# Antibody Fv Mutants Against an ArsR/SmtB-Family Metalloregulator

The target is the metalloregulator ArsR/SmtB family transcription factor from Patescibacteria bacterium.

Target sequence: MNRGRILELQCKALGNAKRLNILIHLKDGSMESVSEIAQIISLRIKPTSKHLQKLEAAYLLERRKRGLHVYYHLPLKRPAVLKAVLKTLN

Starting antibody Fv, heavy chain (HC) and light chain (LC), each numbered sequentially as shown: VH: QVQLQESGPGLVKPSETLSLTCTVSGGSISDSSKTWIRQPPGKGLEWIGYIRSSGRTNYNPSLKSRVTISVDTSKSQFSLKLSSVTAADTAVYYCATFGADLDEDDGVKEVWGHGTTVTVSS VL: DIQMTQSPSSVSASVGDRVTITCRASQGIDKDLAWYQQKPGKAPKLLIYAASYLESGVPSRFSGSGSGTDFTLTISSLQPEDFATYYCQQYWSEPRTFGQGTKVEIK

The predicted pose of the binder on its target:
Amino acid sequence: MNRGRILELQCKALGNAKRLNILIHLKDGSMESVSEIAQIISLRIKPTSKHLQKLEAAYLLERRKRGLHVYYHLPLKRPAVLKAVLKTLN
Amino acid sequence: QVQLQESGPGLVKPSETLSLTCTVSGGSISDSSKTWIRQPPGKGLEWIGYIRSSGRTNYNPSLKSRVTISVDTSKSQFSLKLSSVTAADTAVYYCATFGADLDEDDGVKEVWGHGTTVTVSS
Amino acid sequence: DIQMTQSPSSVSASVGDRVTITCRASQGIDKDLAWYQQKPGKAPKLLIYAASYLESGVPSRFSGSGSGTDFTLTISSLQPEDFATYYCQQYWSEPRTFGQGTKVEIK
Repeated sequence: MNRGRILELQCKALGNAKRLNILIHLKDGSMESVSEIAQIISLRIKPTSKHLQKLEAAYLLERRKRGLHVYYHLPLKRPAVLKAVLKTLN
Repeated sequence: QVQLQESGPGLVKPSETLSLTCTVSGGSISDSSKTWIRQPPGKGLEWIGYIRSSGRTNYNPSLKSRVTISVDTSKSQFSLKLSSVTAADTAVYYCATFGADLDEDDGVKEVWGHGTTVTVSS
Repeated sequence: DIQMTQSPSSVSASVGDRVTITCRASQGIDKDLAWYQQKPGKAPKLLIYAASYLESGVPSRFSGSGSGTDFTLTISSLQPEDFATYYCQQYWSEPRTFGQGTKVEIK
């Protein structure tokens, strides 16, 4: 996927209030499970998982397995558009 | 730039509650995980626990149920309470925060306080 | 709890020497390992996170490697300001635990 298409995907993924709220919460360096994030954004598990998949597919979140559980966190190497949005959302 | 300062009594009597406050300046307290660490004289570091931006806490089981970490966002402070102290709780206590580094570098940003010595003595 | 065992407990070295410190976890921690430097009377300073990523402002003579259970901190050419105690810390699971420390001293 070329850089123009990646940026388009990232901008589309960032254009949602629930997904922005997920990203704001993860600024503290936490890894959070799908159920923990669902509680934070007040959605059920399935719609929350869909939001997380969109963010991951846009390289705005990373997924990790820890034992039997799946967690999400901000990338250590972050796209510039993500940093700009998080600074703006302060 | 974020700065942390520990405060609290340097001397605590056995069986009483040790109470420390960490004041955060130069940044948002809500953007970080808030951690307490201690170091007994001449010994290594021991993680006490932390509180996440969600309010979720995780404590070292070795301290059992004696630990409480809480946040006062309006004062930009977080605190440690350690109940039923003994001489074994004599240490330098550090507060620390960490989170995503959004400024100049990718990765993480970690900031420590200067440490405060707490002595448990009768 | 995941035990972190550092080796050696101390090393006596000269300026310019290559110093290697190892850290072993009692179970797999992936790459969730940090290295800290602590000088007397001061708070620990983060050097390396995620096993191999240098914290901003840390000199390039410091490097980290490893994954799973075995990790290494290397100082390629020891400088006078590097005489300190070094700690590894795992953050794979709670409680987060530190190694016992390695003191690097002047020979």

All structures and binding outcomes below are computed with a model; none is measured.

## 1. HC L102S

The first mutation is L102S, in CDR-H3 of the heavy chain. In the starting design, which is also the first working design, L102 lies against L86 and K87 of the target. Serine is smaller and polar.

Against the target, L102S is predicted to make for a much worse binder. The working design stays as it is. The model finds no reliable placement for S102, so its new contacts cannot be read. The likely reason is the loss of a greasy side chain where the target offers L86 and the carbon chain of K87.

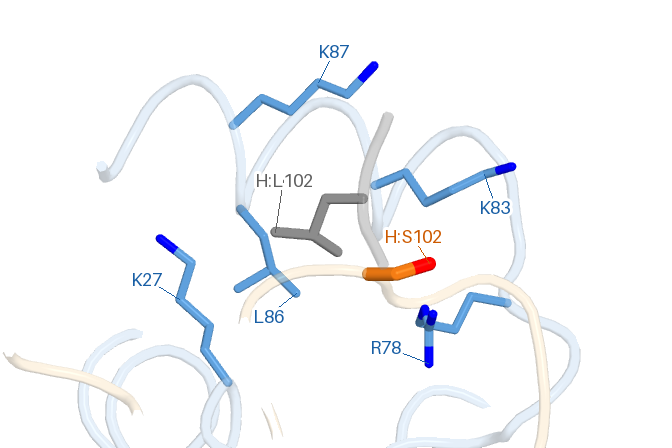
HC L102S laid onto the earlier design's pose, with the old side chain in gray, the new one in orange and target residues including L86 and K87 in blue. Here and below, any dashes link polar atoms that lie close in one sampled model; a bond that most other predictions lack is treated as absent in the text.

## 2. HC G107L

G107 sits near the end of CDR-H3. It has no side chain, and works through its backbone, which hydrogen-bonds to the backbone of target L76 and also to target R78. The mutation is G107L.

The modeled complex suggests that G107L, versus the working design, greatly loosens binding to the target. The mutation is dropped. L107 has no dependable modeled position. Perhaps a bulky side chain is hard to fit where glycine brings the two backbones close together.

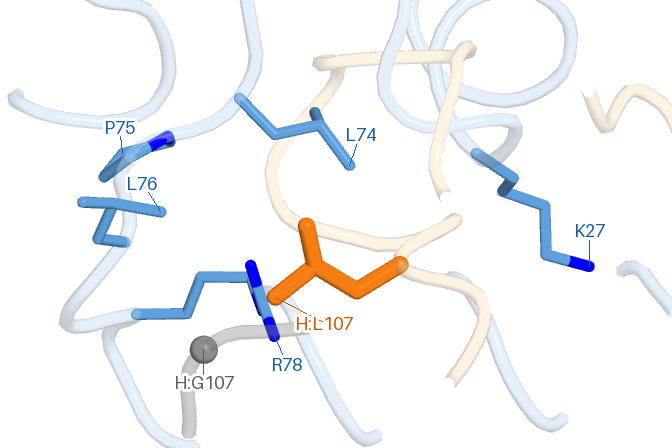
HC G107L laid onto the earlier design's pose, with target residues L76 and R78 among those drawn.

## 3. HC G107Y with LC Y53Q

This mutant combines two mutations. HC G107Y replaces the same glycine, with its backbone bonds to target L76 and R78. LC Y53Q, in CDR-L2, replaces a tyrosine that rests on target K77.

With G107Y and Y53Q in place, the target is predicted to be engaged far worse than by the working design, which therefore carries on unchanged. Neither new residue is placed with confidence. Added bulk at 107 is a plausible cause, in keeping with G107L, but the loss of the aromatic ring at LC 53 may matter too. The pair cannot be separated here.

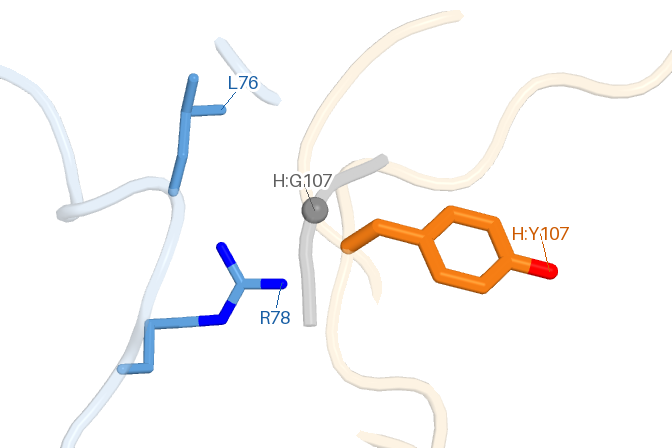
HC G107Y laid onto the earlier design's pose, with target residues L76 and R78.

## 4. HC D31N with HC S53L

Both mutations are in the heavy chain. D31, in CDR-H1, forms a salt bridge with target K27. S53, in CDR-H2, hydrogen-bonds through its side chain to the backbone of target H25 and to D28, while its own backbone also bonds to D28. D31N removes a charge; S53L swaps a small polar residue for a larger greasy one.

With D31N and S53L in place, the binder is predicted to underperform the working design by a wide margin, and neither mutation is kept. The model settles on no clear position for N31 or L53. Leucine cannot make the side-chain hydrogen bonds of S53, which may explain part of the loss, but the share of each mutation is unknown.

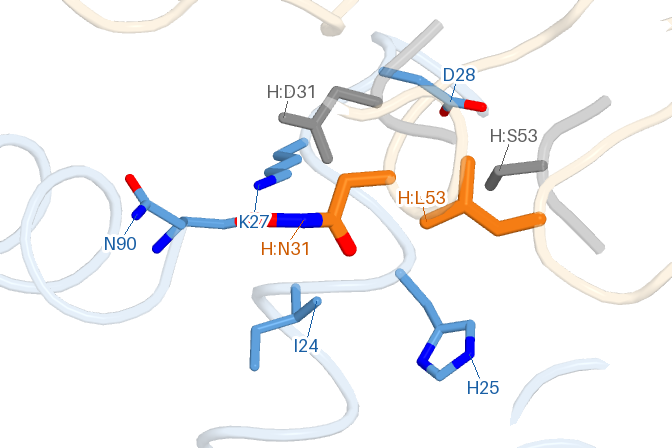
HC D31N and S53L, with target residues including H25, K27 and D28.

## 5. LC Y53W

LC position 53 returns, this time alone. Y53 still rests on target K77, and Y53W gives it a larger aromatic side chain.

In the presence of Y53W, binding to the target appears enhanced in the model. W53 joins the working design. It now covers target L76 as well as K77. Elsewhere, HC D101 loses its backbone hydrogen bond to R78 and HC L102 its contact with K87, so the gain comes despite some losses. The broader aromatic surface over L76 is the likely reason.

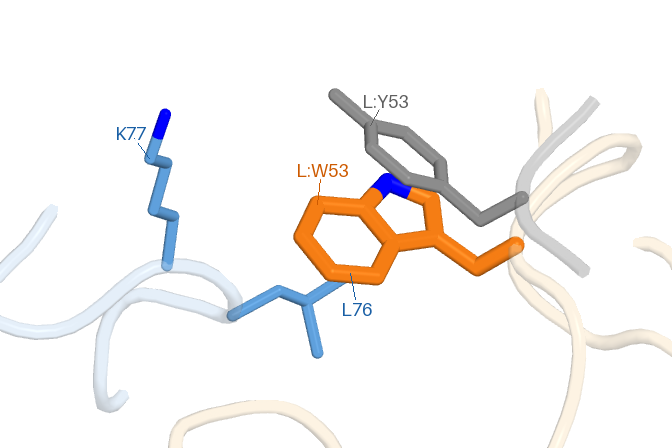
LC Y53W, with target residues L76 and K77.

## 6. HC R52L with HC R56H

Two CDR-H2 arginines change together. In the working design R52 forms salt bridges with target E32 and E36, while R56 forms one with E32 and lies against E36. R52L removes the charge, and R56H replaces arginine with a residue that is mostly neutral near physiological pH.

The complex between the target and the R52L and R56H variant is predicted to bind far less tightly than the working design, so both arginines stay. The model gives neither L52 nor H56 a trustworthy position. Weakened charge pairing with the two glutamates is the probable reason, though the mutant does not show which arginine matters more.

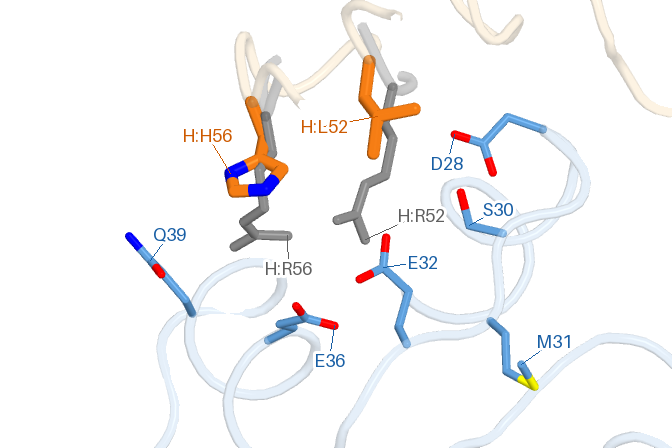
HC R52L and R56H laid onto the earlier design's pose, with target residues including E32 and E36.

## 7. HC F98L

F98 is at the start of the CDR-H3 region and touches target G29. F98L keeps the residue hydrophobic but removes the aromatic ring.

Against the target, F98L is predicted to make for a much worse binder. F98 stays. No firm placement emerges for L98. The flat ring may suit this spot better than a branched chain, but a single contact with G29 does not account for so large a drop.

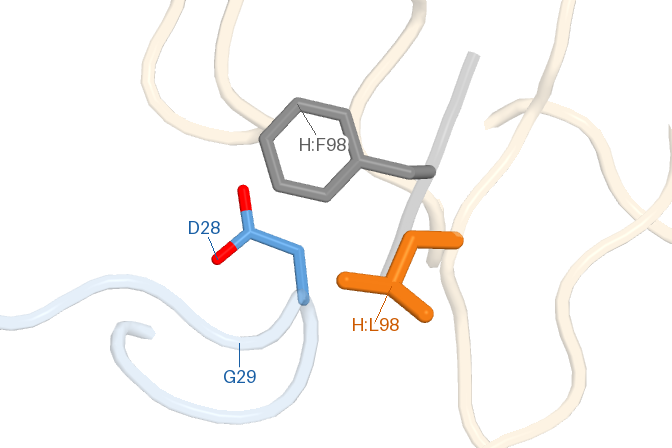
HC F98L, with target residues D28 and G29.

## 8. HC A100L

A100 is in the middle of CDR-H3. Its backbone pairs with the backbone of target K27, and its small side chain touches K27. A100L enlarges that side chain.

The modeled complex suggests that A100L, versus the working design, tightens binding to the target. L100 is carried forward. It keeps the backbone pairing with K27 and now reaches G29, L74 and R78. Nearby, HC L102 regains K87 and HC D103 forms a salt bridge with it, while contacts from HC S33, F98 and D106 to D28, G29 and K83 are lost. The likely gain is extra hydrophobic contact, notably with L74.

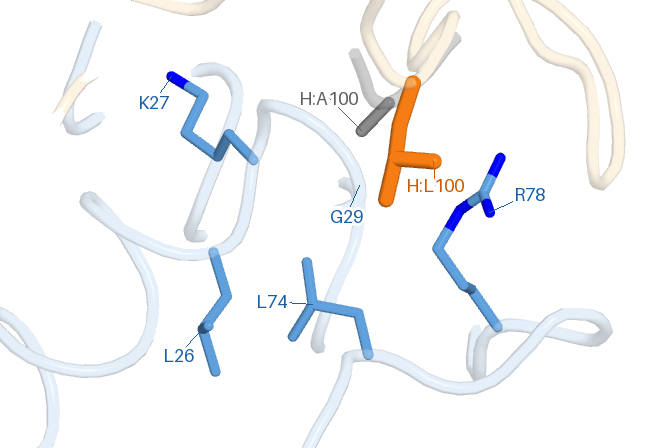
HC A100L, with target residues K27, G29, L74 and R78 among those drawn.

## 9. HC D106T

D106, late in CDR-H3, lies against target L76 and K77, and its side chain hydrogen-bonds to the backbone of R78. D106T removes the negative charge.

With D106T in place, the target is predicted to be engaged about as well as by the working design. D106 is retained. T106 still touches K77 but loses L76 and the bond to R78. Meanwhile the backbones of HC D101 and D103 bond to R78 and K83, and L102 shifts from K87 to K27. These new contacts may offset what the aspartate gave.

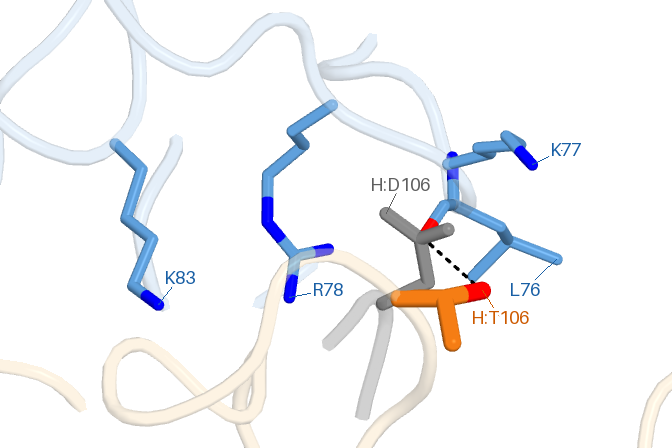
HC D106T, with target residues L76, K77, R78 and K83.

## 10. HC R52H

R52 is now tested on its own. It forms salt bridges with target E32 and E36 and lies against E32. The mutation is R52H.

With R52H in place, the binder is predicted to underperform the working design by a wide margin, and R52 remains. H52 is not idle: it hydrogen-bonds to D28, S30 and E32 and rests on D28. Yet both salt bridges are gone, and so are those from HC D103 to K87 and from HC D105 to K83. Histidine's weaker positive charge is the likely problem beside these acids.

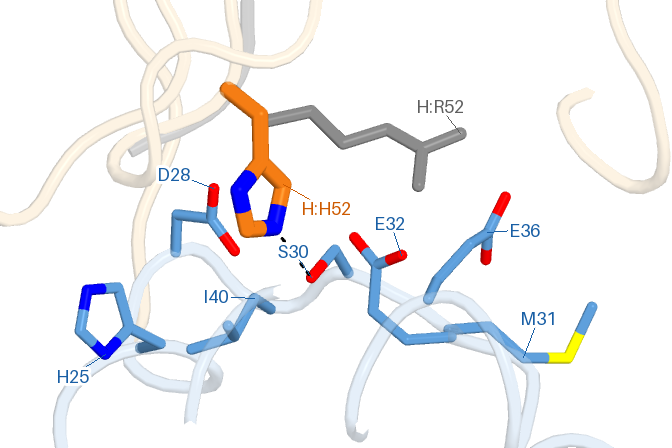
HC R52H, with target residues including D28, S30, E32 and E36.

## 11. HC G107W

The glycine at 107 is tested again, now as G107W. In the working design its backbone hydrogen-bonds to target R78.

In the presence of G107W, binding to the target appears severely diminished in the model. The glycine stays. W107 gets no well-defined position. As with leucine, an inference from size fits: this close backbone approach seems to leave little room for a large side chain.

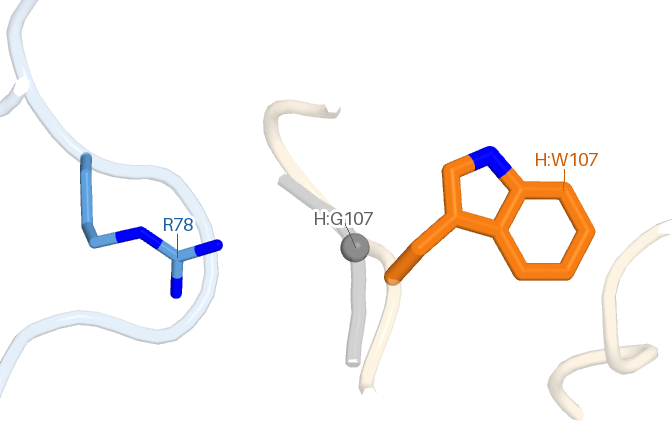
HC G107W, with target residue R78.

## 12. HC R56E with HC L100W

This mutant changes R56, which pairs with target E32 and E36, and L100, which packs on G29, L74 and R78 while its backbone bonds to K27. R56E reverses a charge; L100W adds a large aromatic group.

The complex between the target and the R56E and L100W variant is predicted to bind far less tightly than the working design. Both mutations are left out. W100 keeps the old contacts and adds L26, K27 and L76, so lost contact at 100 does not explain the result. E56 now sits near E32 and E36, and repulsion between like charges is the more plausible cause, though the two mutations are not separated.

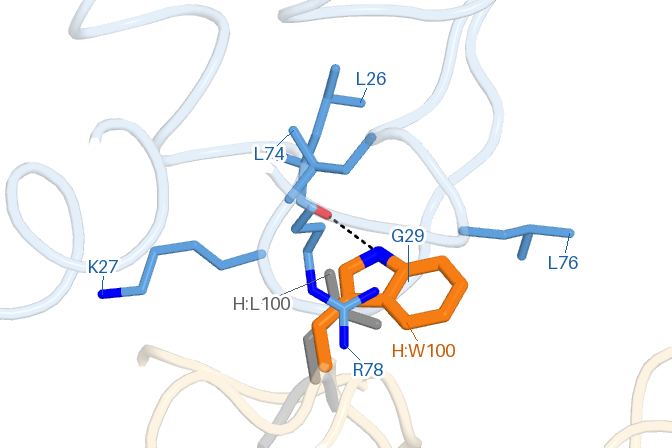
HC L100W, with target residues including K27, G29, L74, L76 and R78.

## 13. LC K31Y

K31, in CDR-L1, makes no lasting contact with the target. K31Y exchanges its positive charge for an aromatic ring.

Against the target, K31Y is predicted to make for a better binder, and Y31 enters the working design. It packs on R64 and L76. LC A50 also reaches L76, and LC W92 extends to M31 and K65. A likely reason is that the ring adds contact while removing a positive charge from the neighborhood of basic R64.

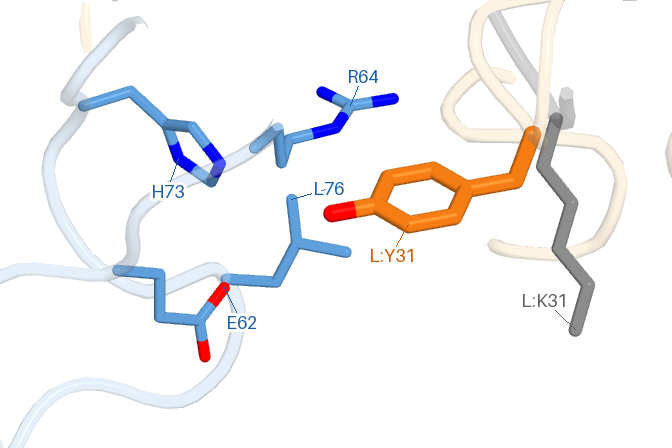
LC K31Y, with target residues E62, R64, H73 and L76.

## 14. HC D31P with HC D106T

D31 forms a salt bridge with target K27 and lies against it. D106 touches K77 and hydrogen-bonds through its side chain to the backbone of R78. The mutations are D31P and D106T.

The modeled complex suggests that D31P with D106T, versus the working design, greatly loosens binding to the target. Both aspartates stay. P31 still touches K27 but has no salt bridge and gains no partner of its own. T106 still touches K77. Since D106T alone is nearly neutral in an earlier background, suspicion falls on P31, but the present pair does not prove it.

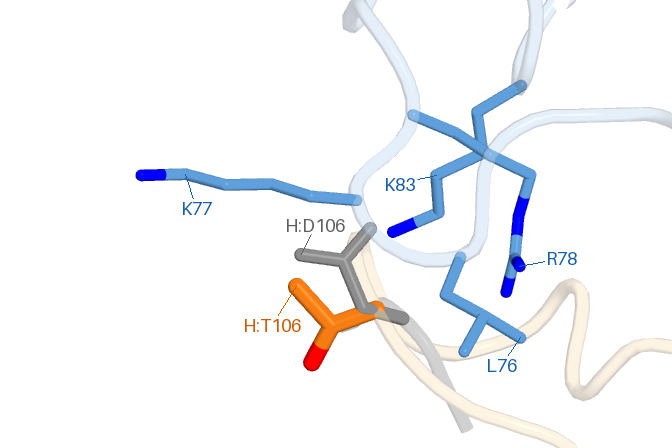
HC D106T, with target residues L76, K77, R78 and K83.

## 15. HC D31F with HC S32T

Two neighbors in CDR-H1 change. D31 again offers its salt bridge and packing to target K27, while S32 makes only marginal contact with D28. D31F gives up the charge for an aromatic ring; S32T is a small change that keeps the hydroxyl.

With D31F and S32T in place, the target is predicted to be engaged better than by the working design, and both mutations are adopted. F31 packs on I24, H25 and K27, while T32 still only grazes D28. HC L102 gains K27 and K83, though HC D103 loses its salt bridge with K87. The wider hydrophobic contact of F31 probably outweighs the lost charge pair, but the part played by T32 is not isolated.

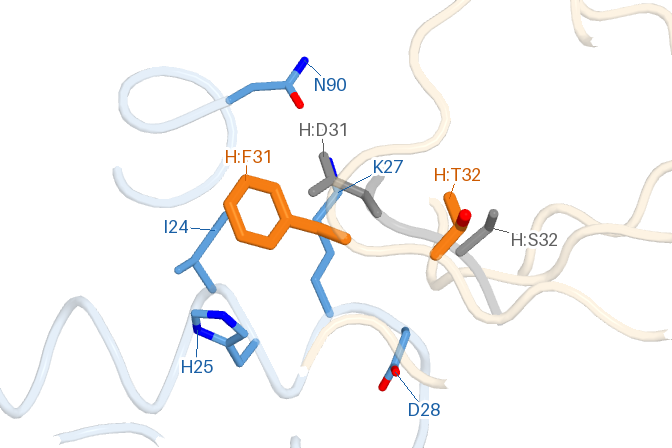
HC D31F and S32T, with target residues including I24, H25, K27 and D28.

## The final design

The last working design is the overall best, and is predicted to bind far better than the start. It carries HC D31F, S32T and A100L, and LC K31Y and Y53W.

Final sequences: VH: QVQLQESGPGLVKPSETLSLTCTVSGGSISFTSKTWIRQPPGKGLEWIGYIRSSGRTNYNPSLKSRVTISVDTSKSQFSLKLSSVTAADTAVYYCATFGLDLDEDDGVKEVWGHGTTVTVSS VL: DIQMTQSPSSVSASVGDRVTITCRASQGIDYDLAWYQQKPGKAPKLLIYAASWLESGVPSRFSGSGSGTDFTLTISSLQPEDFATYYCQQYWSEPRTFGQGTKVEIK

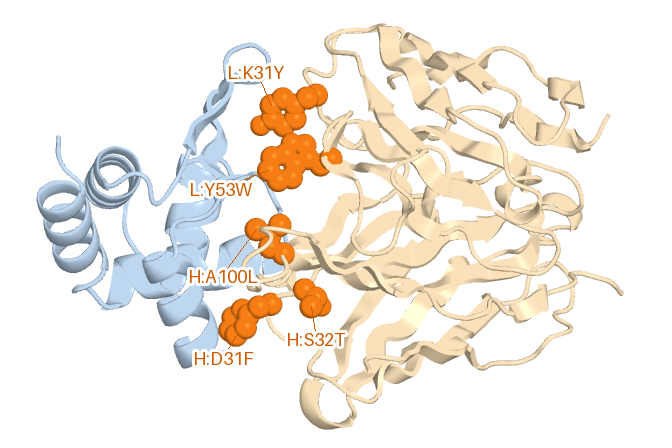
The whole final complex, with the target in pale blue, the binder in pale orange and the side chains that differ from the start as orange spheres.

## What this target wants from a binder

The predictions favor a binder that joins hydrophobic packing to well-placed charge. In CDR-H3, a leucine at HC 100 improves on alanine, and L102 is better kept than cut to serine. F98 appears to need its ring. G107 should stay glycine: leucine and tryptophan each fail alone, and tyrosine fails in a pair. D106 is more forgiving, since threonine alone is nearly neutral.

In CDR-H2, the predictions favor arginine at HC 52, facing the acidic E32 and E36 of the target; histidine alone is much worse there. R56 probably helps in the same way, but its mutations are always paired with others. S53 has useful hydrogen bonds to H25 and D28, and leucine there is doubtful for the same reason.

At HC 31, the salt bridge to K27 appears replaceable, provided the new residue brings broad contact of its own, as phenylalanine seems to do alongside S32T. Asparagine and proline appear only in losing pairs.

On the light chain, large aromatics are favored at 31 and 53, where they cover L76. D30 and D32 pair with R64, and W92 spans M31 to R66; these look worth keeping, although none is mutated. What to avoid, by these predictions, is bulk at HC 107, a negative charge beside E32 and E36, and the loss of greasy surface at HC 102.